Interviewer: What is the target, and which two sequences does the work begin from?

Designer: The target is a BLUF domain-containing protein from Sphingomonadaceae, and the binder is a small designed protein of 89 residues.

Target sequence: MLVNAGYLKLRYRKQSRMLVRSLIYVSDSNISLQSDEGQIDAIVDVSQSRNRALGVTGALMFAQTNFVHVLEGSRSAVEELMSSISCDRRHRNVRVLEEETLTCRRFPSWAMAYVGPPALVEPRLAPLLASTEATIDPFATQDMISLLRSFISLGR

Starting binder sequence: SPEEIYEELVRILEEAKRNNGELILTLEVGGTTNTYIMNAGAMSPSITEEFKRLLRAFIEAETPAEALRVIARFDELADRYAEEYARQQ

Computed backbone of the complex, before any changes:
């Protein structure tokens, strides 16, 4: 609907008919929290805007030298984002840990979870970093997703 | 008319709540798009009331600057919703 200052559209869809593609990846950061803090804020702002435009929810966490990111949305939206993410020069060695289809979102909006307490993050992140595609433990991946959900209130 | 637009949006919101649907709100100002996704059944009365107020405020905004200020309030509402939703899980 066109209004004075812009455009507005409100719709809804039934939860029982909706399939949500959920994808989690880990990558090695080419930027540092200590020397590139302004770049991280910029990544967050751009990611938030793009995810909102595509109807994608999830969480992004920076953990010292790694990114961990969960994306939830339509198959086409997630695929579009992953194409852009794979080419982003601010990280390398992007590894998809798990992709699954859900009937409802686990993340209600896009959230940034910046560096949680090391005692919580390291036990869950280290196994994921040590794995290969053939050795990825689905329970370790789900444990990380649960940790990221617990951090959504710490996002922006 | 603005009132007719608002009444239609409220009808959509209420239908979504009755059906436990996923609300998808898209706002565009000056070529920039903002999308908000909320589980209508998980929206508390406080969140629902503010959502309605912000819908009306966006309809009534006369300038891009006013509309962008309303968008900032939707961002804050989305954060409150996310915190409440997480506690339910």
């Amino acid at each position: 609907m066109l209004v004075n200052a812009g455009y507005l559209k409100l719709r809804y869809r039934k939860q029982s008919r909706m399939l949500v593609r959920s994808l989690i990846y880990v990558s090695d950061s080419n930027i540092s929290l200590q020397s590139d803090e302004g770049q991280i804020d910029a990544i967050v702002d751009v990611s938030q805007s793009r995810n909102r435009a595509l109807g994608v929810t999830g969480a992004l966490m920076f953990a010292q030298t790694n990114f961990v990111h969960v994306l939830e949305g339509s198959r086409s939206a997630v695929e579009e984002l992953m194409s852009s993410i794979s080419c982003d020069r601010r990280h390398r060695n992007v590894r998809v840990l798990e992709e699954e289809t859900l009937t409802c979102r686990r993340f209600p909006s896009w959230a940034m979870a910046y560096v949680g307490p090391p005692a919580l993050v390291e036990p869950r992140l280290a196994p994921l970093l040590a794995s290969t595609e053939a050795t990825i433990d689905p329970f370790a991946t789900q444990d990380m997703i649960s940790l990221l959900r617990s951090f959504i209130s710490l996002g922006r | 008319s603005p009132e007719e637009i608002y009444e239609e949006l409220v009808r959509i919101l209420e239908e979504a709540k009755r059906n436990n649907g996923e609300l998808i709100l898209t706002l565009e100002v000056g070529g920039t798009t903002n999308t908000y996704i909320m589980n209508a059944g998980a929206m508390s009365p406080s969140i629902t009331e503010e959502f309605k107020r912000l819908l009306r405020a966006f309809i009534e905004a006369e300038t891009p600057a006013e509309a962008l200020r309303v968008i900032a309030r939707f961002d804050e509402l989305a954060d409150r919703y996310a915190e409440e939703y997480a506690r339910q899980q």

Everything said here about structure or binding comes from computation, not from laboratory measurement, so whether any of these designs really binds is unknown.

Interviewer: The first step makes two swaps in the binder, E28K and D75N. How does the pair fare?

Designer: E28K and D75N together are predicted to leave binding about where it was, so the parent sequence stays as it is. Binder residue 28 sits on the first strand, where its backbone hydrogen-bonds with the backbone of the target's Y7. That bond survives the swap, and the lysine side chain also rests against Y7. Residue 75 is on the third helix. Its aspartate forms a salt bridge with the target's R52, while the uncharged asparagine only grazes that arginine. One possible reading is that the new contact at Y7 offsets the lost charge pairing, but the two swaps are not tested apart.

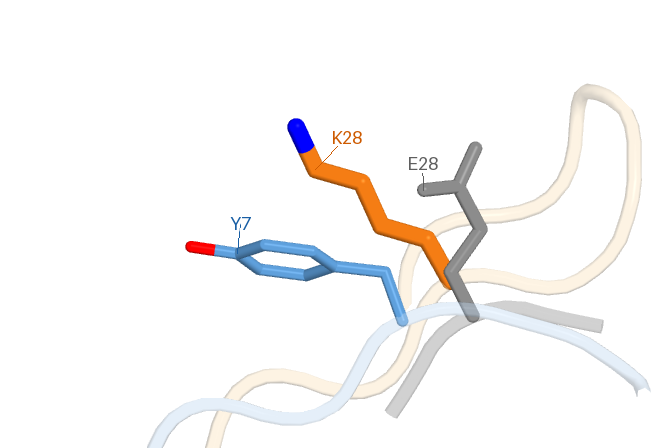
Close-up of E28K, with the old side chain in gray, the new one in orange and the target's Y7 in blue. Only one of the repeated predictions is pictured each time, with dashes for its possible hydrogen bonds; some don't hold up in repeat predictions, and the text doesn't count them.

Interviewer: Next come L27Y and A61V, again made together. What do they do?

Designer: With L27Y and A61V in place, the predicted effect is negative, and neither swap is kept. L27 is on the binder's first strand and lies against the target's L8, one greasy side chain on another. A61 is in a loop and only brushes the target's N4 and A5. The model offers no dependable placement for the changed binder, so there are no new contacts to read. Tyrosine brings extra bulk and a polar hydroxyl to a spot where leucine meets leucine, which may be part of the trouble. The valine could contribute too, since the step doesn't separate them.

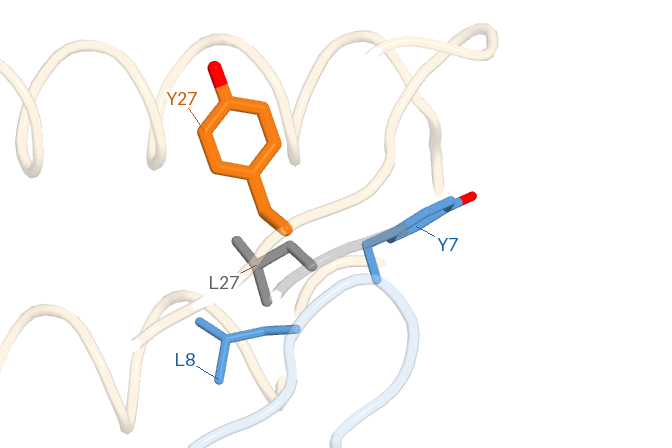
Close-up of L27Y, with the target's Y7 and L8.

Interviewer: The following step puts charge on two helices, through A16E and A82K. What is the outcome?

Designer: A16E plus A82K is expected to reduce affinity by a large margin, and the parent sequence is unchanged. A16, on the first helix, nestles against the target's Y12. A82, on the third helix, lightly touches the target's P108, S109 and I152. Once more the altered binder has no reliably predicted position. Both swaps replace a small, uncharged side chain with a long, charged one, so crowding or a poorly placed charge is a fair inference. Which of the two matters more can't be told.

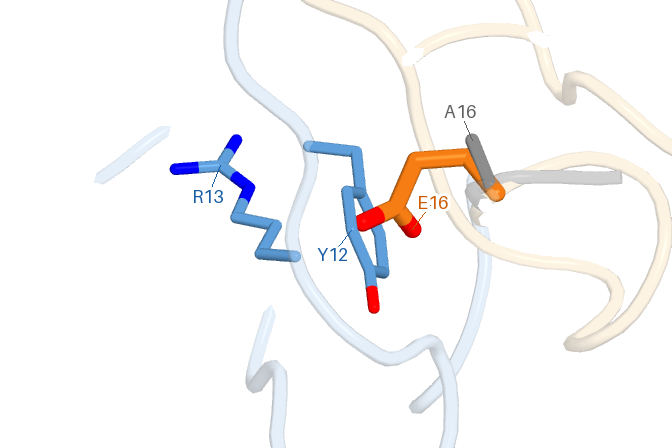
Close-up of A16E, the variant laid onto the earlier design's pose, with the target's Y12 and R13.

Interviewer: I12L is a much gentler swap, on the first helix. Does it change anything?

Designer: I12L makes no real difference to predicted binding, and isoleucine remains in the parent sequence. I12 lies against the target's L10 and R11. Leucine keeps both contacts and reaches Y12 as well, while elsewhere the binder's L9 loses its contact with the target's M1. Isoleucine and leucine are equally greasy and nearly the same size, so a flat result is unsurprising.

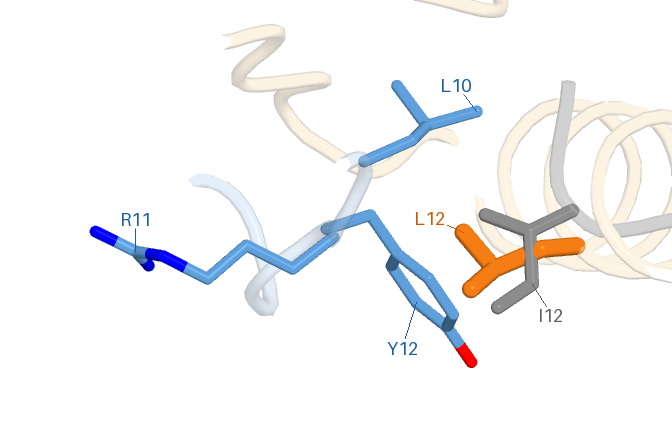
Close-up of I12L, with the target's L10, R11 and Y12.

Interviewer: On the first strand, I24F is tried alone. What happens there?

Designer: I24F is predicted to boost binding, and F24 becomes part of the parent sequence. Residue 24 pairs backbone to backbone with the target's R11, and its side chain lies across R11 and R13. All of that is true before and after the swap. A plausible reason for the gain is that phenylalanine offers a broader, flat aromatic surface to those two arginines. There are also new contacts on the second strand: T33 meets the target's R52, I37 meets T57 and M38 meets P108. Whether those contribute is unclear.

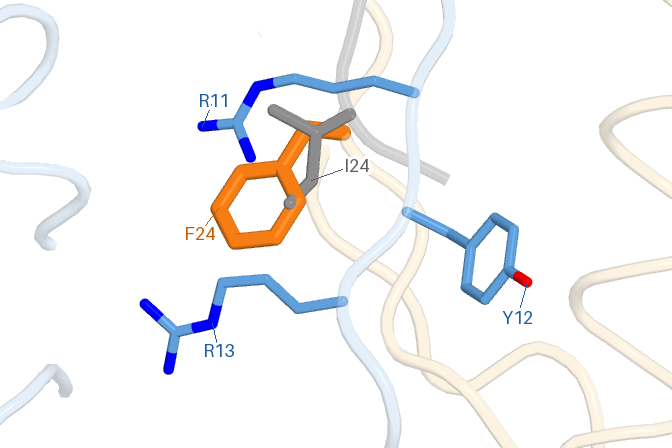
Close-up of I24F, with the target's R11, Y12 and R13.

Interviewer: With F24 now in the parent sequence, E22W swaps an acid for a large aromatic two residues earlier. How does that come out?

Designer: E22W is expected to reduce affinity severely, so E22 stays. In the parent sequence, E22 pairs backbone to backbone with the target's R13, and its side chain forms a salt bridge with R105. With tryptophan there, the model no longer settles on a trustworthy arrangement. Tryptophan has no negative charge to offer R105, and that loss is the simplest explanation, though its size may hurt as well.

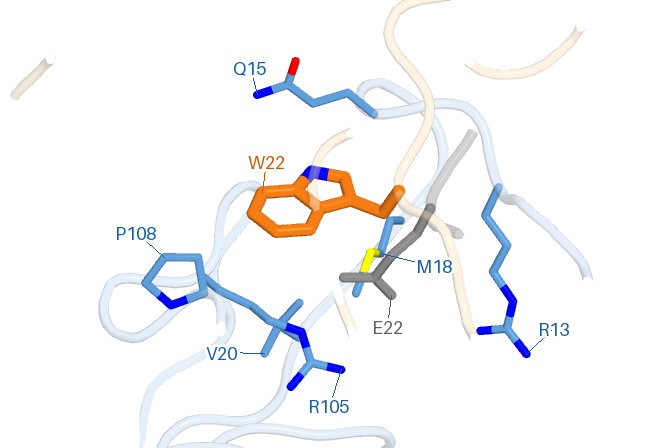
Close-up of E22W, with the target's R13, Q15, M18, V20, R105 and P108.

Interviewer: A67W also introduces a tryptophan, this time on the third helix. What is its effect?

Designer: The predicted effect of A67W is negative, and the alanine is kept. A67 scarcely reaches the target, just grazing A5. Tryptophan does press against A5, so this swap gains a contact where it is made. Meanwhile I12, on the first helix, loses its hold on the target's R11. Perhaps a side chain this bulky shifts the binder slightly, but the contacts don't prove it. The step is a reminder that more local contact need not mean better predicted binding.

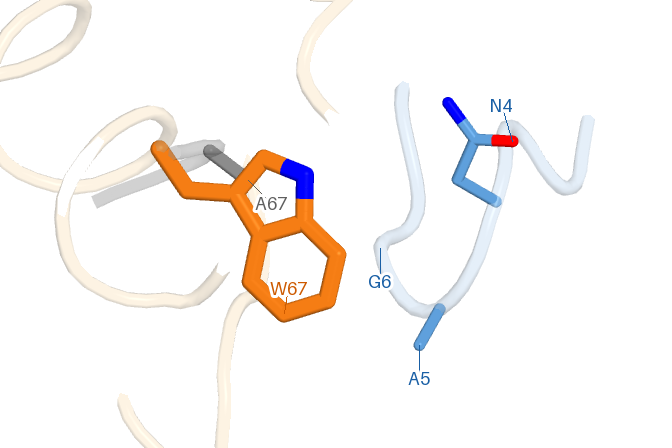
Close-up of A67W, with the target's N4, A5 and G6.

Interviewer: N20S and Y36S each put a serine in place of something larger. What do they do as a pair?

Designer: N20S and Y36S together are predicted to diminish binding, and neither is carried forward. N20, in the loop before the first strand, rests on the target's Q15, and serine only grazes it. Y36, on the second strand, skims the target's P108 and S109, whereas serine touches W110 instead, and only lightly. Around it the second strand rearranges: T35 picks up R52, but T33 lets go of it, M38 leaves P108, and I37 loses a backbone pairing with P108. The side chain of Y85 also gains a hydrogen bond to the backbone of R105. Serine is simply smaller than either residue it replaces, so lost surface is a reasonable guess, with the blame undivided.

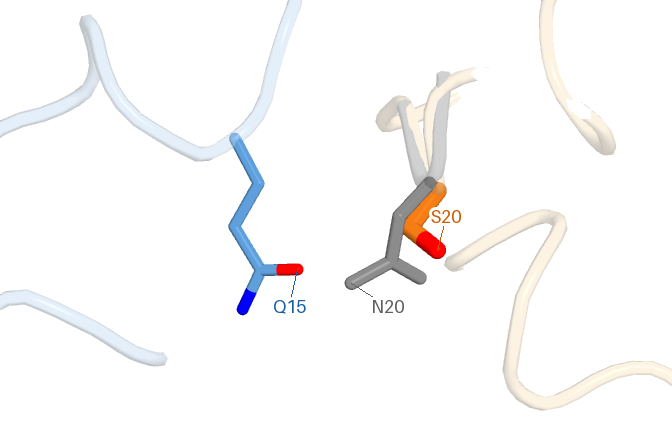
Close-up of N20S, the old binder laid onto the new pose, with the target's Q15.

Interviewer: The next pair is G21L, in that same loop, and T26D on the first strand. Where does it lead?

Designer: G21L with T26D is expected to enhance affinity, and both swaps enter the parent sequence. Glycine at 21 has no side chain and merely skims the target's Y12, R13, K14 and Q15. Leucine lies against Y12, adding greasy surface beside an aromatic ring, which may help. Residue 26 keeps its backbone pairing with K9, and its new acid shows no salt bridge in this model. I12 now meets Y12 and T35 meets R52. In exchange, E15 and N19 lose hydrogen bonds to Y12, and E22 loses its backbone pairing with R13. The swaps arrive together, so the credit can't be divided.

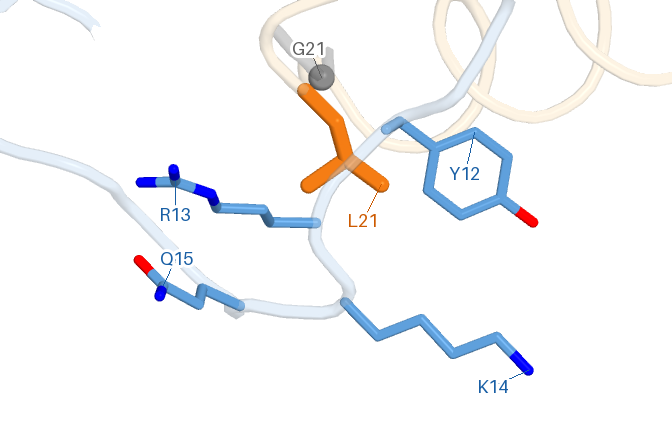
Close-up of G21L, with the target's Y12, R13, K14 and Q15.

Interviewer: Residue 36 comes up again, with Y36W on its own. What does the prediction say?

Designer: Y36W is predicted to boost binding, and W36 joins the parent sequence. The contacts don't account for it: tyrosine and tryptophan both just skim the target's P108 and S109, and nothing else in the interface is listed as changing. Tryptophan is the larger aromatic, so it may cover a little more surface near P108, but that is only an inference.

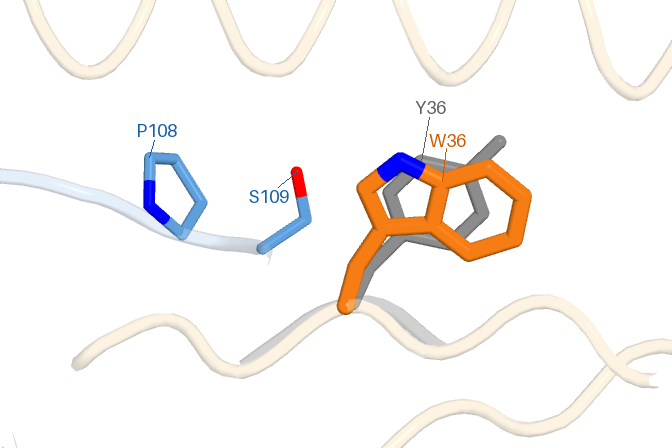
Close-up of Y36W, with the target's P108 and S109.

Interviewer: Now L21F and L23F turn two leucines into phenylalanines. Does the pair shift the prediction?

Designer: L21F and L23F leave predicted binding essentially level, so both leucines remain. F21 still meets the target's Y12 and spreads onto K14 and Q15. F23, on the first strand, keeps the leucine's contact with L10. E15 regains its hydrogen bond to Y12 and I59 now reaches V3, but N39 drops C104 and F51 drops L10. Phenylalanine is greasy like leucine, and the contacts gained and lost may roughly cancel.

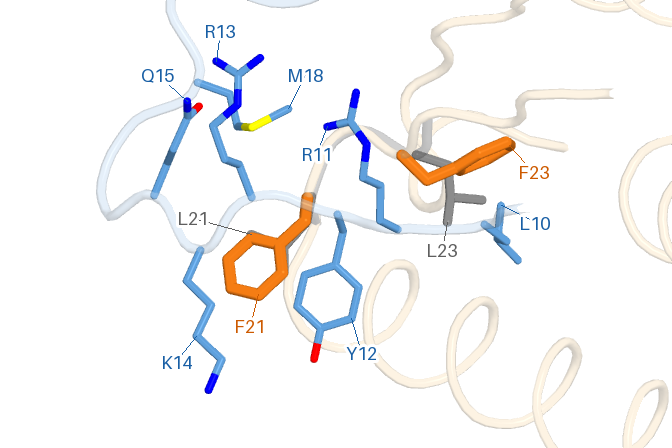
Close-up of L21F and L23F, with the target's L10, R11, Y12, R13, K14, Q15 and M18.

Interviewer: N20D gives the loop an acid. How does this single swap rank?

Designer: N20D is neutral by prediction, and the parent sequence keeps its asparagine. In the current model residue 20 has no steady contact with the target, either as asparagine or as aspartate. The one listed change is elsewhere, where the backbone of T33 gains a hydrogen bond to R52. A side chain that doesn't settle on the target has little chance to matter, which fits the flat result.

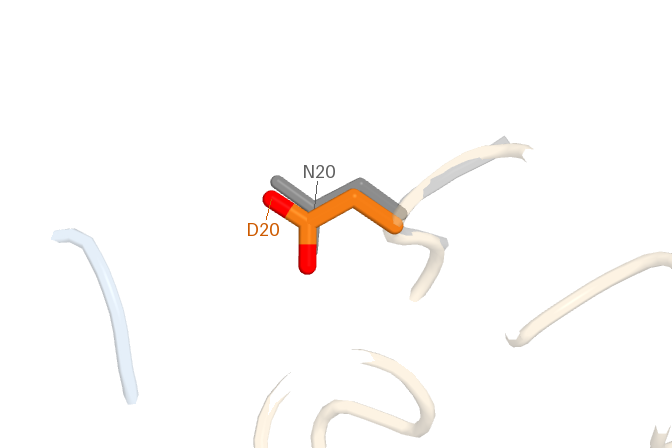
Close-up of N20D, where no target residue is near enough to be drawn.

Interviewer: I12N is then combined with L21F, which has already appeared beside L23F. What comes of it?

Designer: For I12N and L21F together, the predicted effect is negative, and the parent sequence stands. I12 lies on the target's L10 and Y12, but N12 keeps only Y12. F21 covers Y12, R13, K14 and Q15. Other gains appear too: E15 bonds to Y12, E22 pairs with R13 through the backbone, and D26 forms a salt bridge with R11. L25, however, loses L8. Since L21F does no evident harm beside L23F, suspicion falls on I12N, which puts a polar side chain where a greasy one met L10. That remains an inference, because I12N is never tried alone.

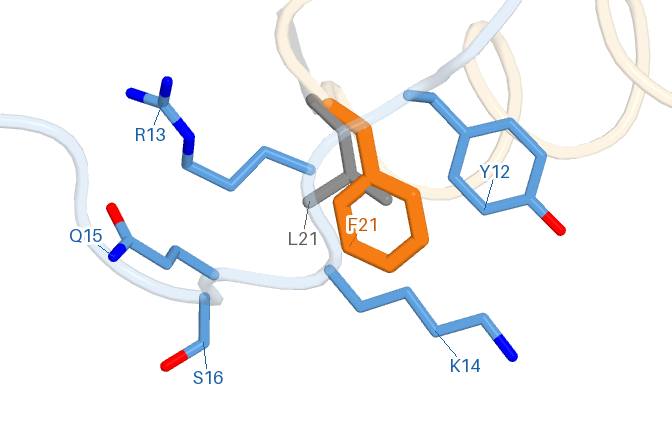
Close-up of L21F, with the target's Y12, R13, K14, Q15 and S16.

Interviewer: What about I59V, a slight trim on the second helix?

Designer: I59V has no appreciable effect on predicted binding, and I59 is retained. The isoleucine skims the target's V3, N4 and L8, while valine still skims V3 and L8. The two side chains are alike in character and differ little in size, at a spot where contact is light anyway.

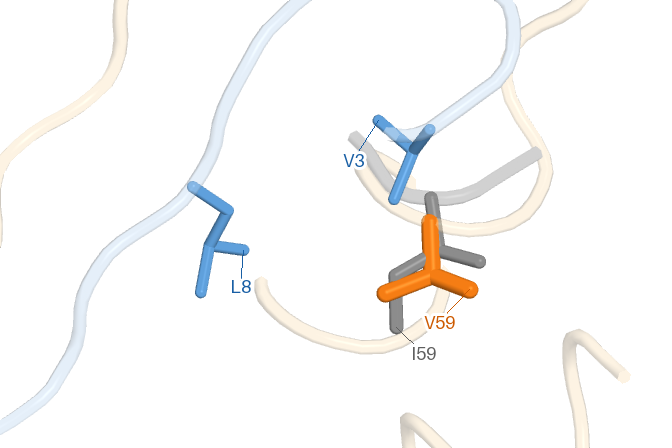
Close-up of I59V, with the target's V3 and L8.

Interviewer: E22A returns to the glutamate on the first strand, this time with a small replacement. What is the result?

Designer: E22A is predicted to diminish binding drastically, so the glutamate stays. E22 lies against the target's R105 and forms a salt bridge with it, and alanine loses both. Yet A22 regains the backbone pairing with R13 and touches M18, and E15 bonds to Y12 again. Those gains evidently don't compensate. Because alanine is small, crowding is an unlikely cause, and the missing negative charge opposite R105 is the better inference.

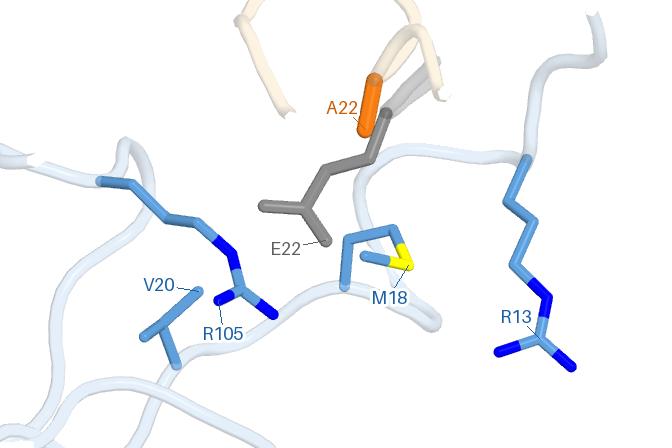
Close-up of E22A, with the target's R13, M18, V20 and R105.

Interviewer: A78Y builds a large side chain onto the third helix. Does it help or hurt?

Designer: A78Y is expected to reduce affinity greatly, and the alanine remains. Both A78 and Y78 rest on the target's P108. Around them, E22 gains its backbone pairing with R13 and D26 a salt bridge with R11, but T35 loses R52 and D79 loses both S153 and R156. The likeliest reading is that tyrosine is too big for this close-fitting spot and disturbs its neighbors.

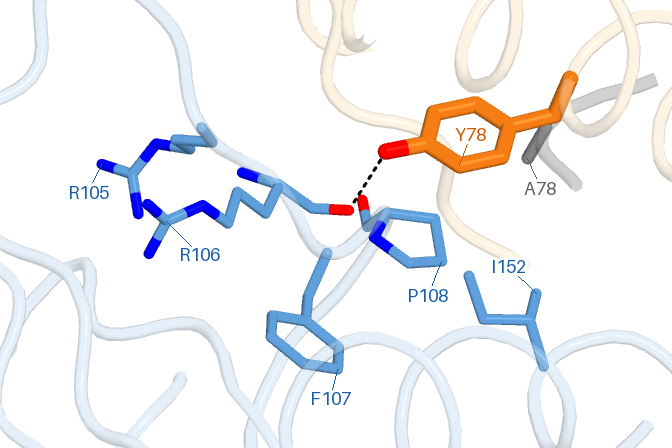
Close-up of A78Y, with the target's R105, R106, F107, P108 and I152.

Interviewer: E22W reappears in the newer parent sequence, now alongside T63W. What is predicted?

Designer: E22W with T63W is predicted to diminish binding, again by a large margin, and neither swap is adopted. E22 has its salt bridge with the target's R105 to lose, while T63, in a loop, only brushes A5. The model can't place this variant dependably. E22W did similar damage alone in an earlier parent sequence, so the missing acid probably explains much of this, though T63W may add to it.

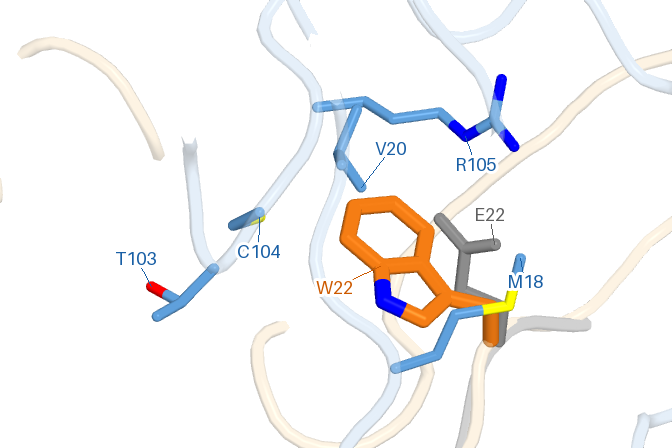
Close-up of E22W, the variant laid onto the earlier design's pose, with the target's M18, V20, T103, C104 and R105.

Interviewer: And T63Y, with E22 left in place?

Designer: T63Y barely moves the prediction in either direction, and the threonine stays. Threonine and tyrosine both just graze the target's A5. With so little contact on either side of the swap, a flat outcome makes sense.

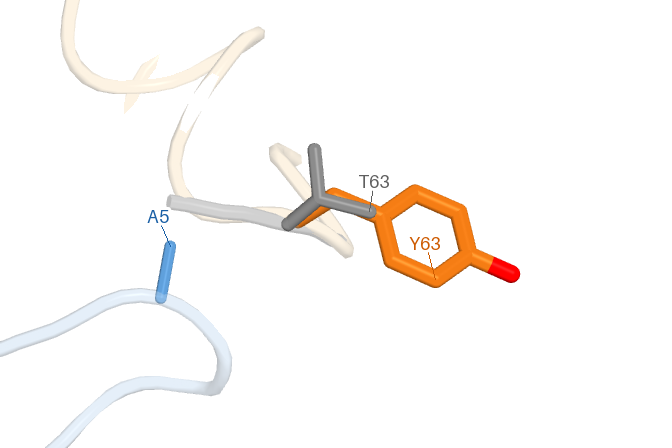
Close-up of T63Y, with the target's A5.

Interviewer: Which sequence ranks best overall, and how does it differ from the start?

Designer: The best is the parent sequence that took shape at Y36W. It carries four swaps, G21L, I24F, T26D and Y36W, and its predicted binding is far better than the starting design's.

Final binder sequence: SPEEIYEELVRILEEAKRNNLELFLDLEVGGTTNTWIMNAGAMSPSITEEFKRLLRAFIEAETPAEALRVIARFDELADRYAEEYARQQ

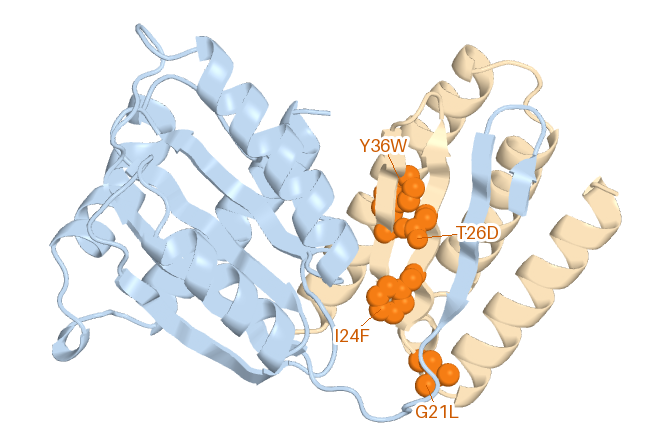
The whole final complex, with the target in pale blue, the binder in pale orange and the side chains that differ from the start as orange spheres.

Interviewer: So what does this target want from a binder?

Designer: The predictions favor a greasy face against the target's M1, V3, L8 and L10. In the final model I5, L9, I12, L23, L25, L27, F51 and F58 provide it. Position 12 accepts isoleucine or leucine, and the steps containing I12N and L27Y hint that polar groups fit badly here, though neither swap was isolated.

The clearest single demand is an acid at 22, facing the target's R105. Alanine and tryptophan each fail there by a wide margin, even when tested alone. Beside it, at 24, the predictions favor an aromatic side chain across R11 and R13.

At 21, a greasy side chain over Y12 looks useful, but leucine arrived together with D26, so neither has proven its worth separately. At 36 a large aromatic is favored: tryptophan ranks above tyrosine, and serine did poorly in a paired step.

The third helix needs restraint. Small residues are favored at 67 and 78, where bulky aromatics hurt, and probably at 16 on the first helix and 82 on the third, where charged side chains came in together and did badly. Positions 59 and 63 tolerate the modest changes I59V and T63Y, and 20 tolerates an acid, so they offer little leverage. The broader lesson is to match charge and size to the target's surface, and not to assume that an extra contact means stronger predicted binding.